Interviewer: The target is the MPN domain of UPF0758 protein FN0909 from Fusobacterium nucleatum subsp. nucleatum.

Target sequence: KISNKDILLKYLRNKIGYEEIEKFYVIYLSSSNEVIEFEENSVGTLDRSSVYPREIYKKVINLNAKSIILAHNHPSDNITPSKSDIELTNEIAKGLKNFGALLIEHIIITKNSYFSFLEEGLI

Starting nanobody, numbered sequentially along the chain: EVQLVESGGGLVKPGGSLRLSCAASGFTVSRASMAWFRQAPGKEREFVSAISSRLRIYYVDSVKGRFTISRDNAKNSLYLQMNSLRAEDTAVYYCAASIPVEGTFYYTKYWGQGTLVTVSS

Backbone model:
Amino acid sequence: KISNKDILLKYLRNKIGYEEIEKFYVIYLSSSNEVIEFEENSVGTLDRSSVYPREIYKKVINLNAKSIILAHNHPSDNITPSKSDIELTNEIAKGLKNFGALLIEHIIITKNSYFSFLEEGLI
Amino acid sequence: EVQLVESGGGLVKPGGSLRLSCAASGFTVSRASMAWFRQAPGKEREFVSAISSRLRIYYVDSVKGRFTISRDNAKNSLYLQMNSLRAEDTAVYYCAASIPVEGTFYYTKYWGQGTLVTVSS
Repeated sequence: KISNKDILLKYLRNKIGYEEIEKFYVIYLSSSNEVIEFEENSVGTLDRSSVYPREIYKKVINLNAKSIILAHNHPSDNITPSKSDIELTNEIAKGLKNFGALLIEHIIITKNSYFSFLEEGLI
Repeated sequence: EVQLVESGGGLVKPGGSLRLSCAASGFTVSRASMAWFRQAPGKEREFVSAISSRLRIYYVDSVKGRFTISRDNAKNSLYLQMNSLRAEDTAVYYCAASIPVEGTFYYTKYWGQGTLVTVSS
């Protein structure tokens, strides 16, 4: 049950805030903001294109998810989104609307800090 | 009540320039993260550029070097200078605000009605 940002940030920091490699996660949510599934959706550190939007859309359909949250960590403790982070977020947000679902947030989490796409106005 | 009113859209030839304005009322732009989004015909709304309350500036890659976001705190307004316009920039452009809810950790998102930009020869 993710009902506010503090709960989300605590959850993410505990789950992925200390990871030594960059990993990408998707949280699939019901219409009542209950977690249907928390999924690691990356295949390692060597290929930044390892996130596949079509797999996310397939899961949204299969789980009947109404919204998702994207999250990833930066082991460097740098919260600045990369060019790829911004482009991927935009692509996923646009694609989800075709399936009647919403991207409600994308969090970059580090050991000591975070970046919120919603808070900074990017989504 | 919070309102965002865009203006400055129009018809322009490829390579041309336009400057979009967004007049804000009901809140102070310097305390919000302000953004431009756009929606091309038949497509979903997409992010273009943002300026956060801490003056961090972001652009989608396709507009970097051509578009410049700015705000004027005295006029409580947000701007988007669009240069070297291309046909793919044709869209309705929306002003958006992410406003913190004081005493909480939440943000409320507000949208304007949009202004049409058409880039065509």

Designer: All structures and outcomes here are computed predictions, not laboratory measurements.

Interviewer: Would F105→D, in the binder's CDR3, help or hurt the interaction?

Designer: It is predicted to help greatly, and it is carried forward. The phenylalanine rests against target D6, whereas the aspartate lies against target K5. A small acidic side chain may suit that lysine well enough to outweigh the like charge of target D6 nearby.

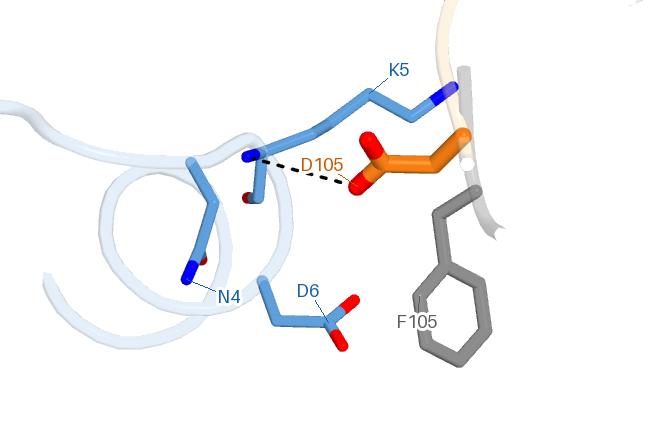
F105→D beside target N4, K5 and D6, with the old side chain gray, the new one orange and target residues blue. The close-ups each come from a single predicted structure, whose polar contacts are dashed; the discussion ignores those that don't recur across predictions.

Interviewer: What happens to affinity when Y58→R is introduced into CDR2?

Designer: Predicted affinity falls sharply, so tyrosine stays. It sits against target P81, F115, E120 and L122 and hydrogen bonds to E120. With arginine, the binder cannot be placed reliably. Arginine could in principle pair with glutamate, but this largely nonpolar patch seems to need the ring.

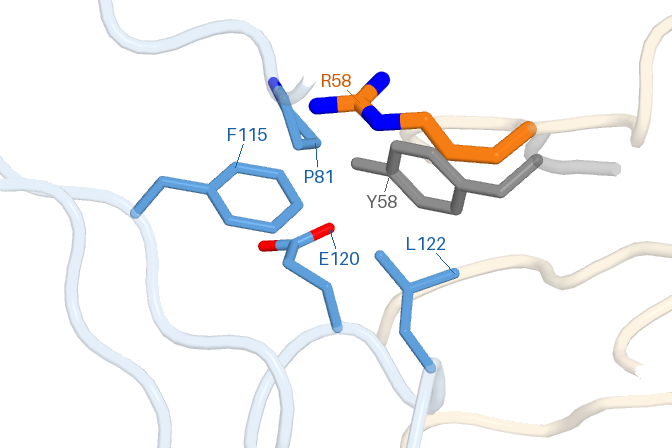
Y58→R with target P81, F115, E120 and L122.

Interviewer: Is the binder worse after S98→V, in CDR3, than the best design so far?

Designer: No, it is predicted to bind better, and valine is kept. Serine's hydrogen bond to the backbone of target L118 gives way to light contact with target L118 and G121, while binder A50 now meets G121 too. A compact nonpolar group may let the surfaces settle together.

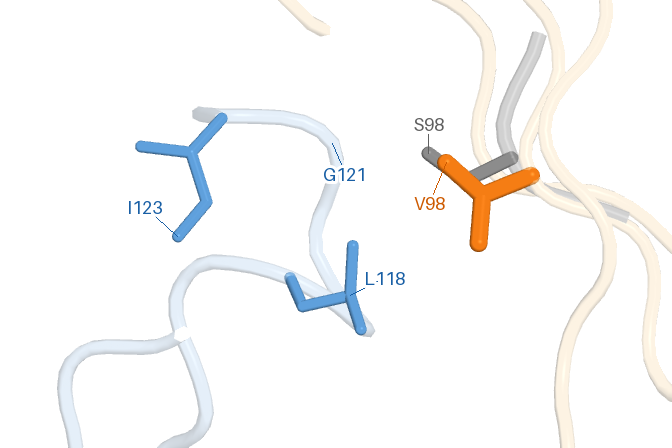
S98→V with target L118, G121 and I123.

Interviewer: Could Y107→D, also in CDR3, give a tighter hold?

Designer: No, the modelled hold is looser, so tyrosine remains. Its ring leans on target E119. Aspartate gains a salt bridge to target K5, but gives up that packing and brings a negative charge close to E119, which probably costs more than the bridge returns.

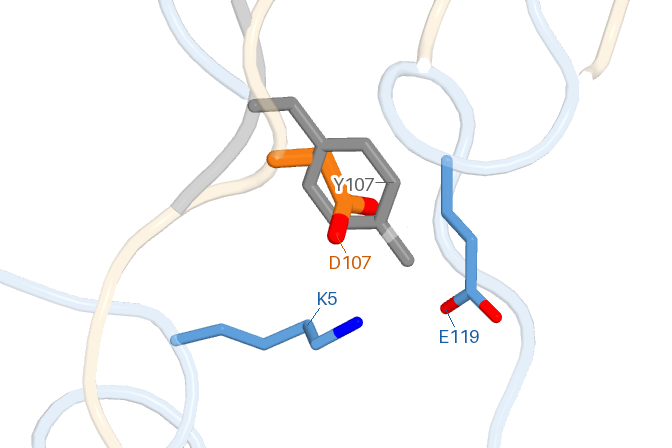
Y107→D with target K5 and E119.

Interviewer: How is binding affected by the neighboring mutation, Y106→L?

Designer: Hardly at all in the prediction, and the mutation is not adopted. Tyrosine only grazes target S3, and leucine makes no consistent contact, so there seems to be little to lose or gain in packing.

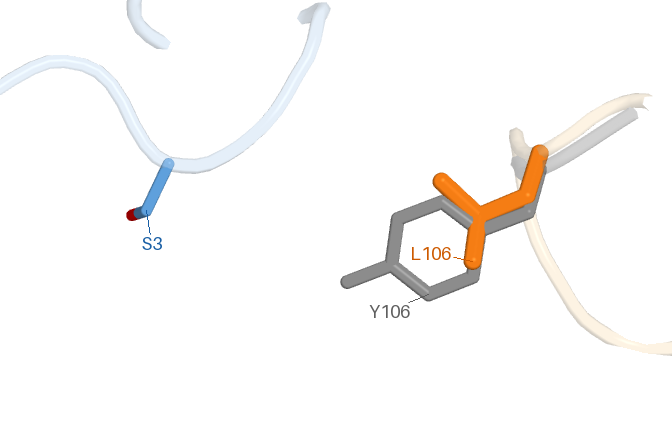
Y106→L with target S3.

Interviewer: Would you rate K109→L, in CDR3, as positive, negative or null for affinity?

Designer: Strongly negative, by the prediction, so lysine stays. It lies against I123, the last residue of the target chain, and hydrogen bonds to its backbone. The leucine variant has no dependable binding arrangement, perhaps because a purely nonpolar side chain cannot supply that polar anchor.

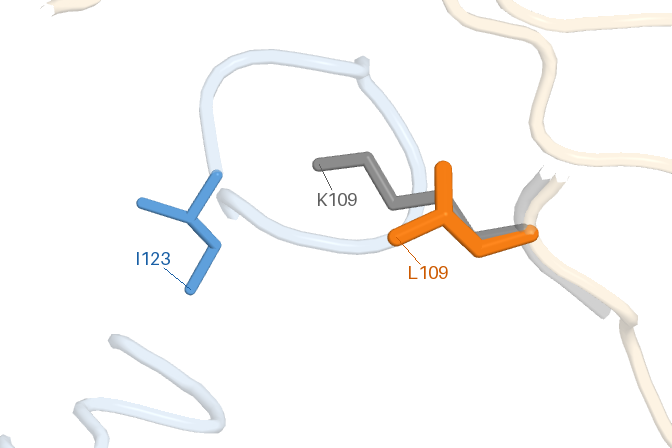
K109→L laid onto the earlier design's pose, with target I123.

Interviewer: Would R56→W, in CDR2, help or hurt?

Designer: It is expected to hurt, and arginine is retained. Arginine only brushes target I79, F115 and E120, while tryptophan sits more fully against I79 and F115. That added packing does not explain the decline, though losing a positive charge near target E120 might contribute.

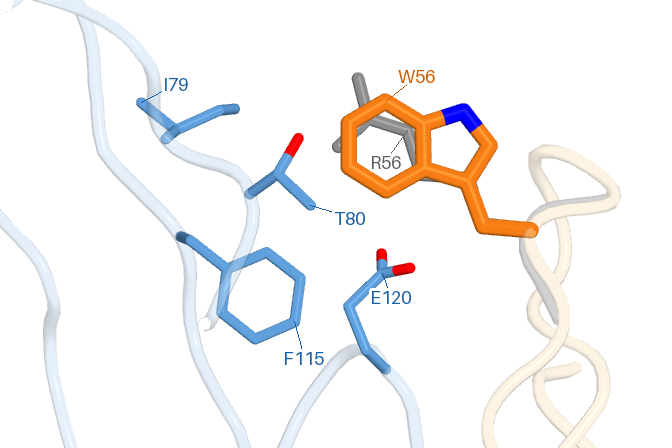
R56→W with target I79, T80, F115 and E120.

Interviewer: What happens to affinity with S52→Y, in the same loop?

Designer: Computed affinity drops steeply, so serine stays. It tucks against target E120 and hydrogen bonds to it. With tyrosine, no convincing complex emerges. Both have a hydroxyl, but tyrosine carries it at the end of a ring that probably cannot fit here.

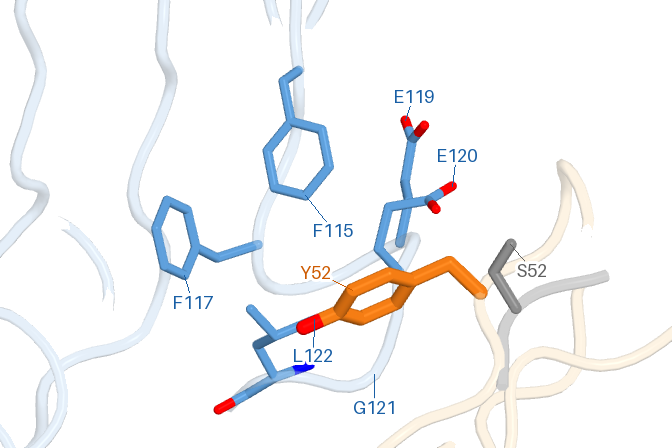
S52→Y laid onto the earlier design's pose, with target F115, F117, E119, E120, G121 and L122.

Interviewer: Back in CDR3, does D105→W make a worse binder than the best design so far?

Designer: Yes, it is predicted to bind far worse, and aspartate remains. Tryptophan removes the like charge near target D6 and spreads over target S3, N4 and K5. Elsewhere, binder Y107 gains a hydrogen bond to target E119, but binder A50 loses target G121. Since phenylalanine also fares poorly, a bulky ring here may disturb how the binder sits.

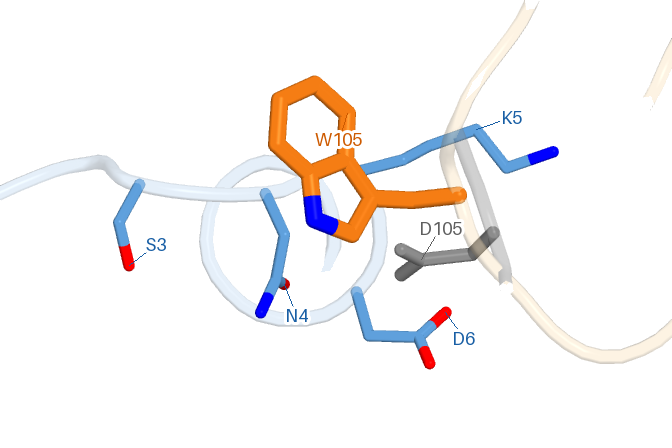
D105→W with target S3, N4, K5 and D6.

Interviewer: Could S52→H, in CDR2, tighten the hold?

Designer: No, the predicted hold loosens, so serine is kept. Histidine preserves both the hydrogen bond and the packing with target E120, so the contacts alone do not account for this. Taken with the tyrosine trial, it suggests a penalty that grows with side chain size.

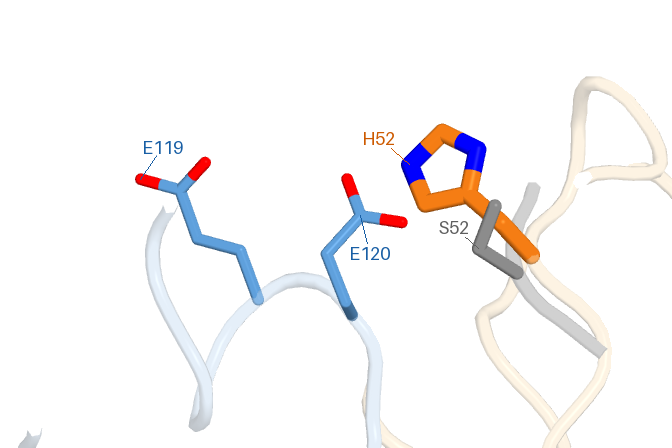
S52→H with target E119 and E120.

Interviewer: How does Y106→E, in CDR3, affect binding?

Designer: Positively, in the prediction, and it joins D105 and V98 in the best design so far. Tyrosine skims target S3 and glutamate has no stable partner, so no direct contact explains the gain. As leucine makes little difference, charge or a better fit with solvent may matter more than removing the ring.

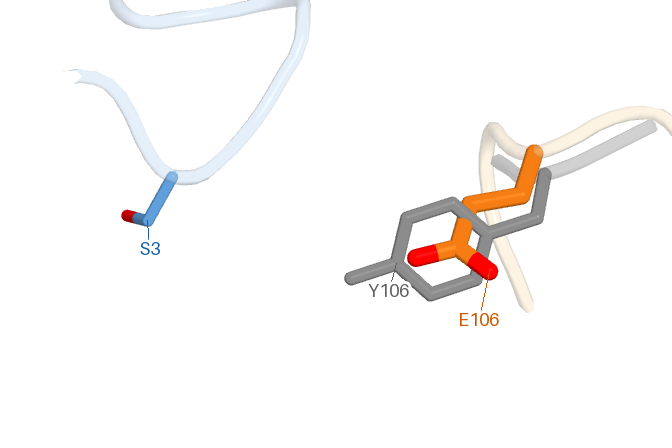
Y106→E with target S3.

Interviewer: Is A50→L, in CDR2, positive, negative or null for affinity?

Designer: Very negative, as modelled, so alanine stays. Its methyl group nestles against target G121, where the lack of a side chain allows a close approach. Leucine leaves the binder's placement uncertain, most likely because there is no room for it.

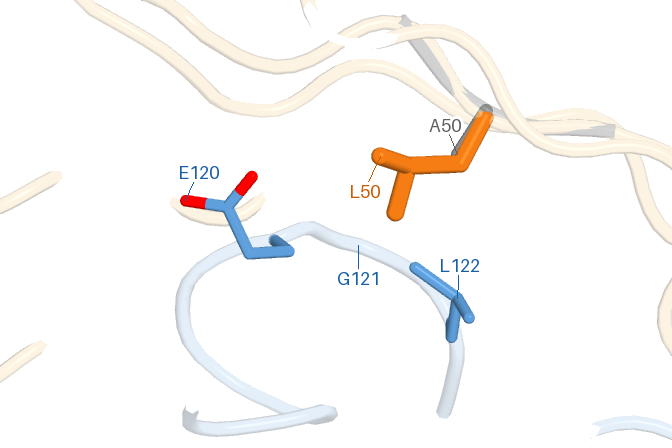
A50→L laid onto the earlier design's pose, with target E120, G121 and L122.

Interviewer: Would Y59→H, also in CDR2, help or hurt?

Designer: Neither, really: predicted binding is about the same, and tyrosine is left in place. Either ring makes only glancing contact with target I86. Binder D105 is no longer close to the like charge of target D6, but that brings no evident benefit.

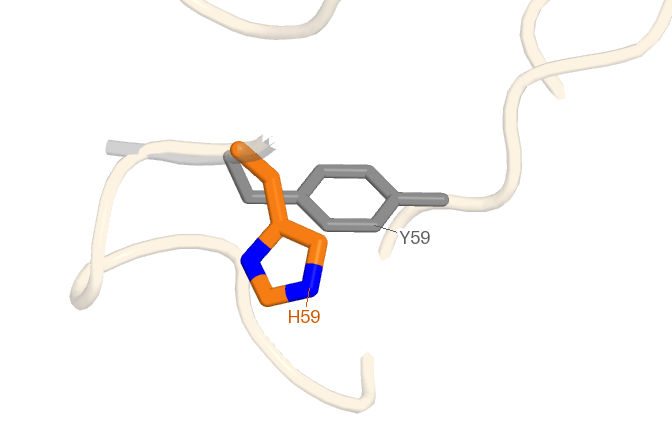
Y59→H, with no target residue close enough to be drawn.

Interviewer: What does V98→L, in CDR3, do to affinity?

Designer: Predicted affinity falls a long way, so valine remains. Valine lightly touches target L118, E119 and G121. Leucine presses more closely on L118 and E119, while binder D105 loses its packing against target K5. The longer side chain may push the loop out of position.

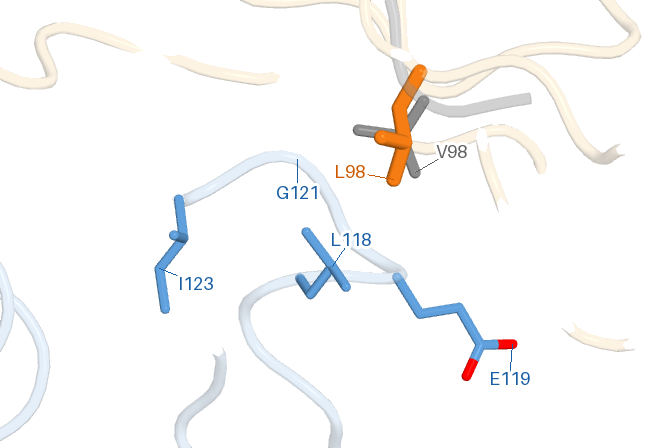
V98→L with target L118, E119, G121 and I123.

Interviewer: Is the binder worse with Y107→R, in that same loop, than the best design so far?

Designer: Yes, it is expected to bind worse, and tyrosine stays. Arginine still lies against target E119, but brings a positive charge near target K5. Binder A50 also loses target G121, and binder Y58 loses target P81. Either charge at this position meets a like charge, which may be why a neutral ring is preferred.

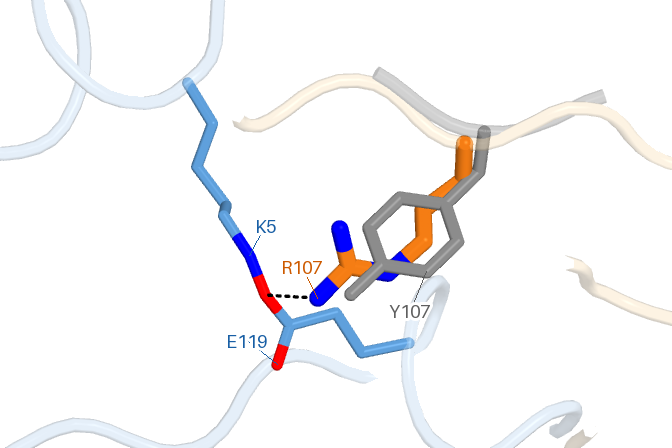
Y107→R with target K5 and E119.

Interviewer: Could R56→E, in CDR2, give a tighter hold?

Designer: No, the computed hold is much looser, so arginine is retained. Its faint contacts with target I79, F115 and E120 disappear, and binder Y58 no longer packs against E120. Repulsion from that target glutamate could explain why reversing the charge costs more than removing it with tryptophan.

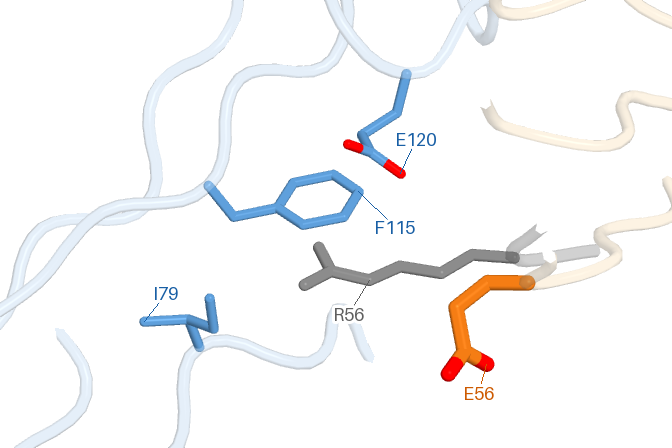
R56→E with target I79, F115 and E120.

Interviewer: Which design ranks best overall?

Designer: The one carrying S98→V + F105→D + Y106→E. It ranks far above the start, and its interface is predicted with confidence.

Final sequence: EVQLVESGGGLVKPGGSLRLSCAASGFTVSRASMAWFRQAPGKEREFVSAISSRLRIYYVDSVKGRFTISRDNAKNSLYLQMNSLRAEDTAVYYCAAVIPVEGTDEYTKYWGQGTLVTVSS

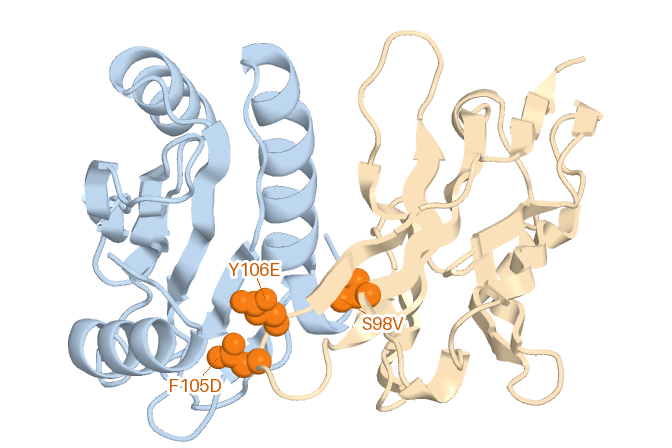
The whole final complex, with the target pale blue, the binder pale orange and the side chains that differ from the start as orange spheres.

Interviewer: What does this target want from a binder?

Designer: The predictions favor a close fit around the target's C-terminal stretch, from F115 to I123. On the binder, that means an aromatic Y58 and a small S52, both hydrogen bonding to target E120, a tiny A50 against target G121, and K109 reaching the backbone of target I123. At binder position 98, valine does better than either serine or leucine.

Near the target's N-terminal end, they favor a small acidic residue at binder position 105, glutamate at 106 despite its lack of a steady contact, and neutral tyrosine at 107. Arginine is preferred at binder position 56, although its contacts are light.

The framework also takes part: binder F37 meets target I123, binder F47 meets target I86 and L122, and binder E46 and D61 form salt bridges with target K94 and K83, respectively. No trial tests how much these matter.

The predictions argue against extra bulk at binder positions 50 and 52, large rings at 105, either charge at 107, an acid at 56, and giving up the Y58 or K109 contacts. An added salt bridge or more local packing is not enough by itself, since variants with those gains can still rank lower.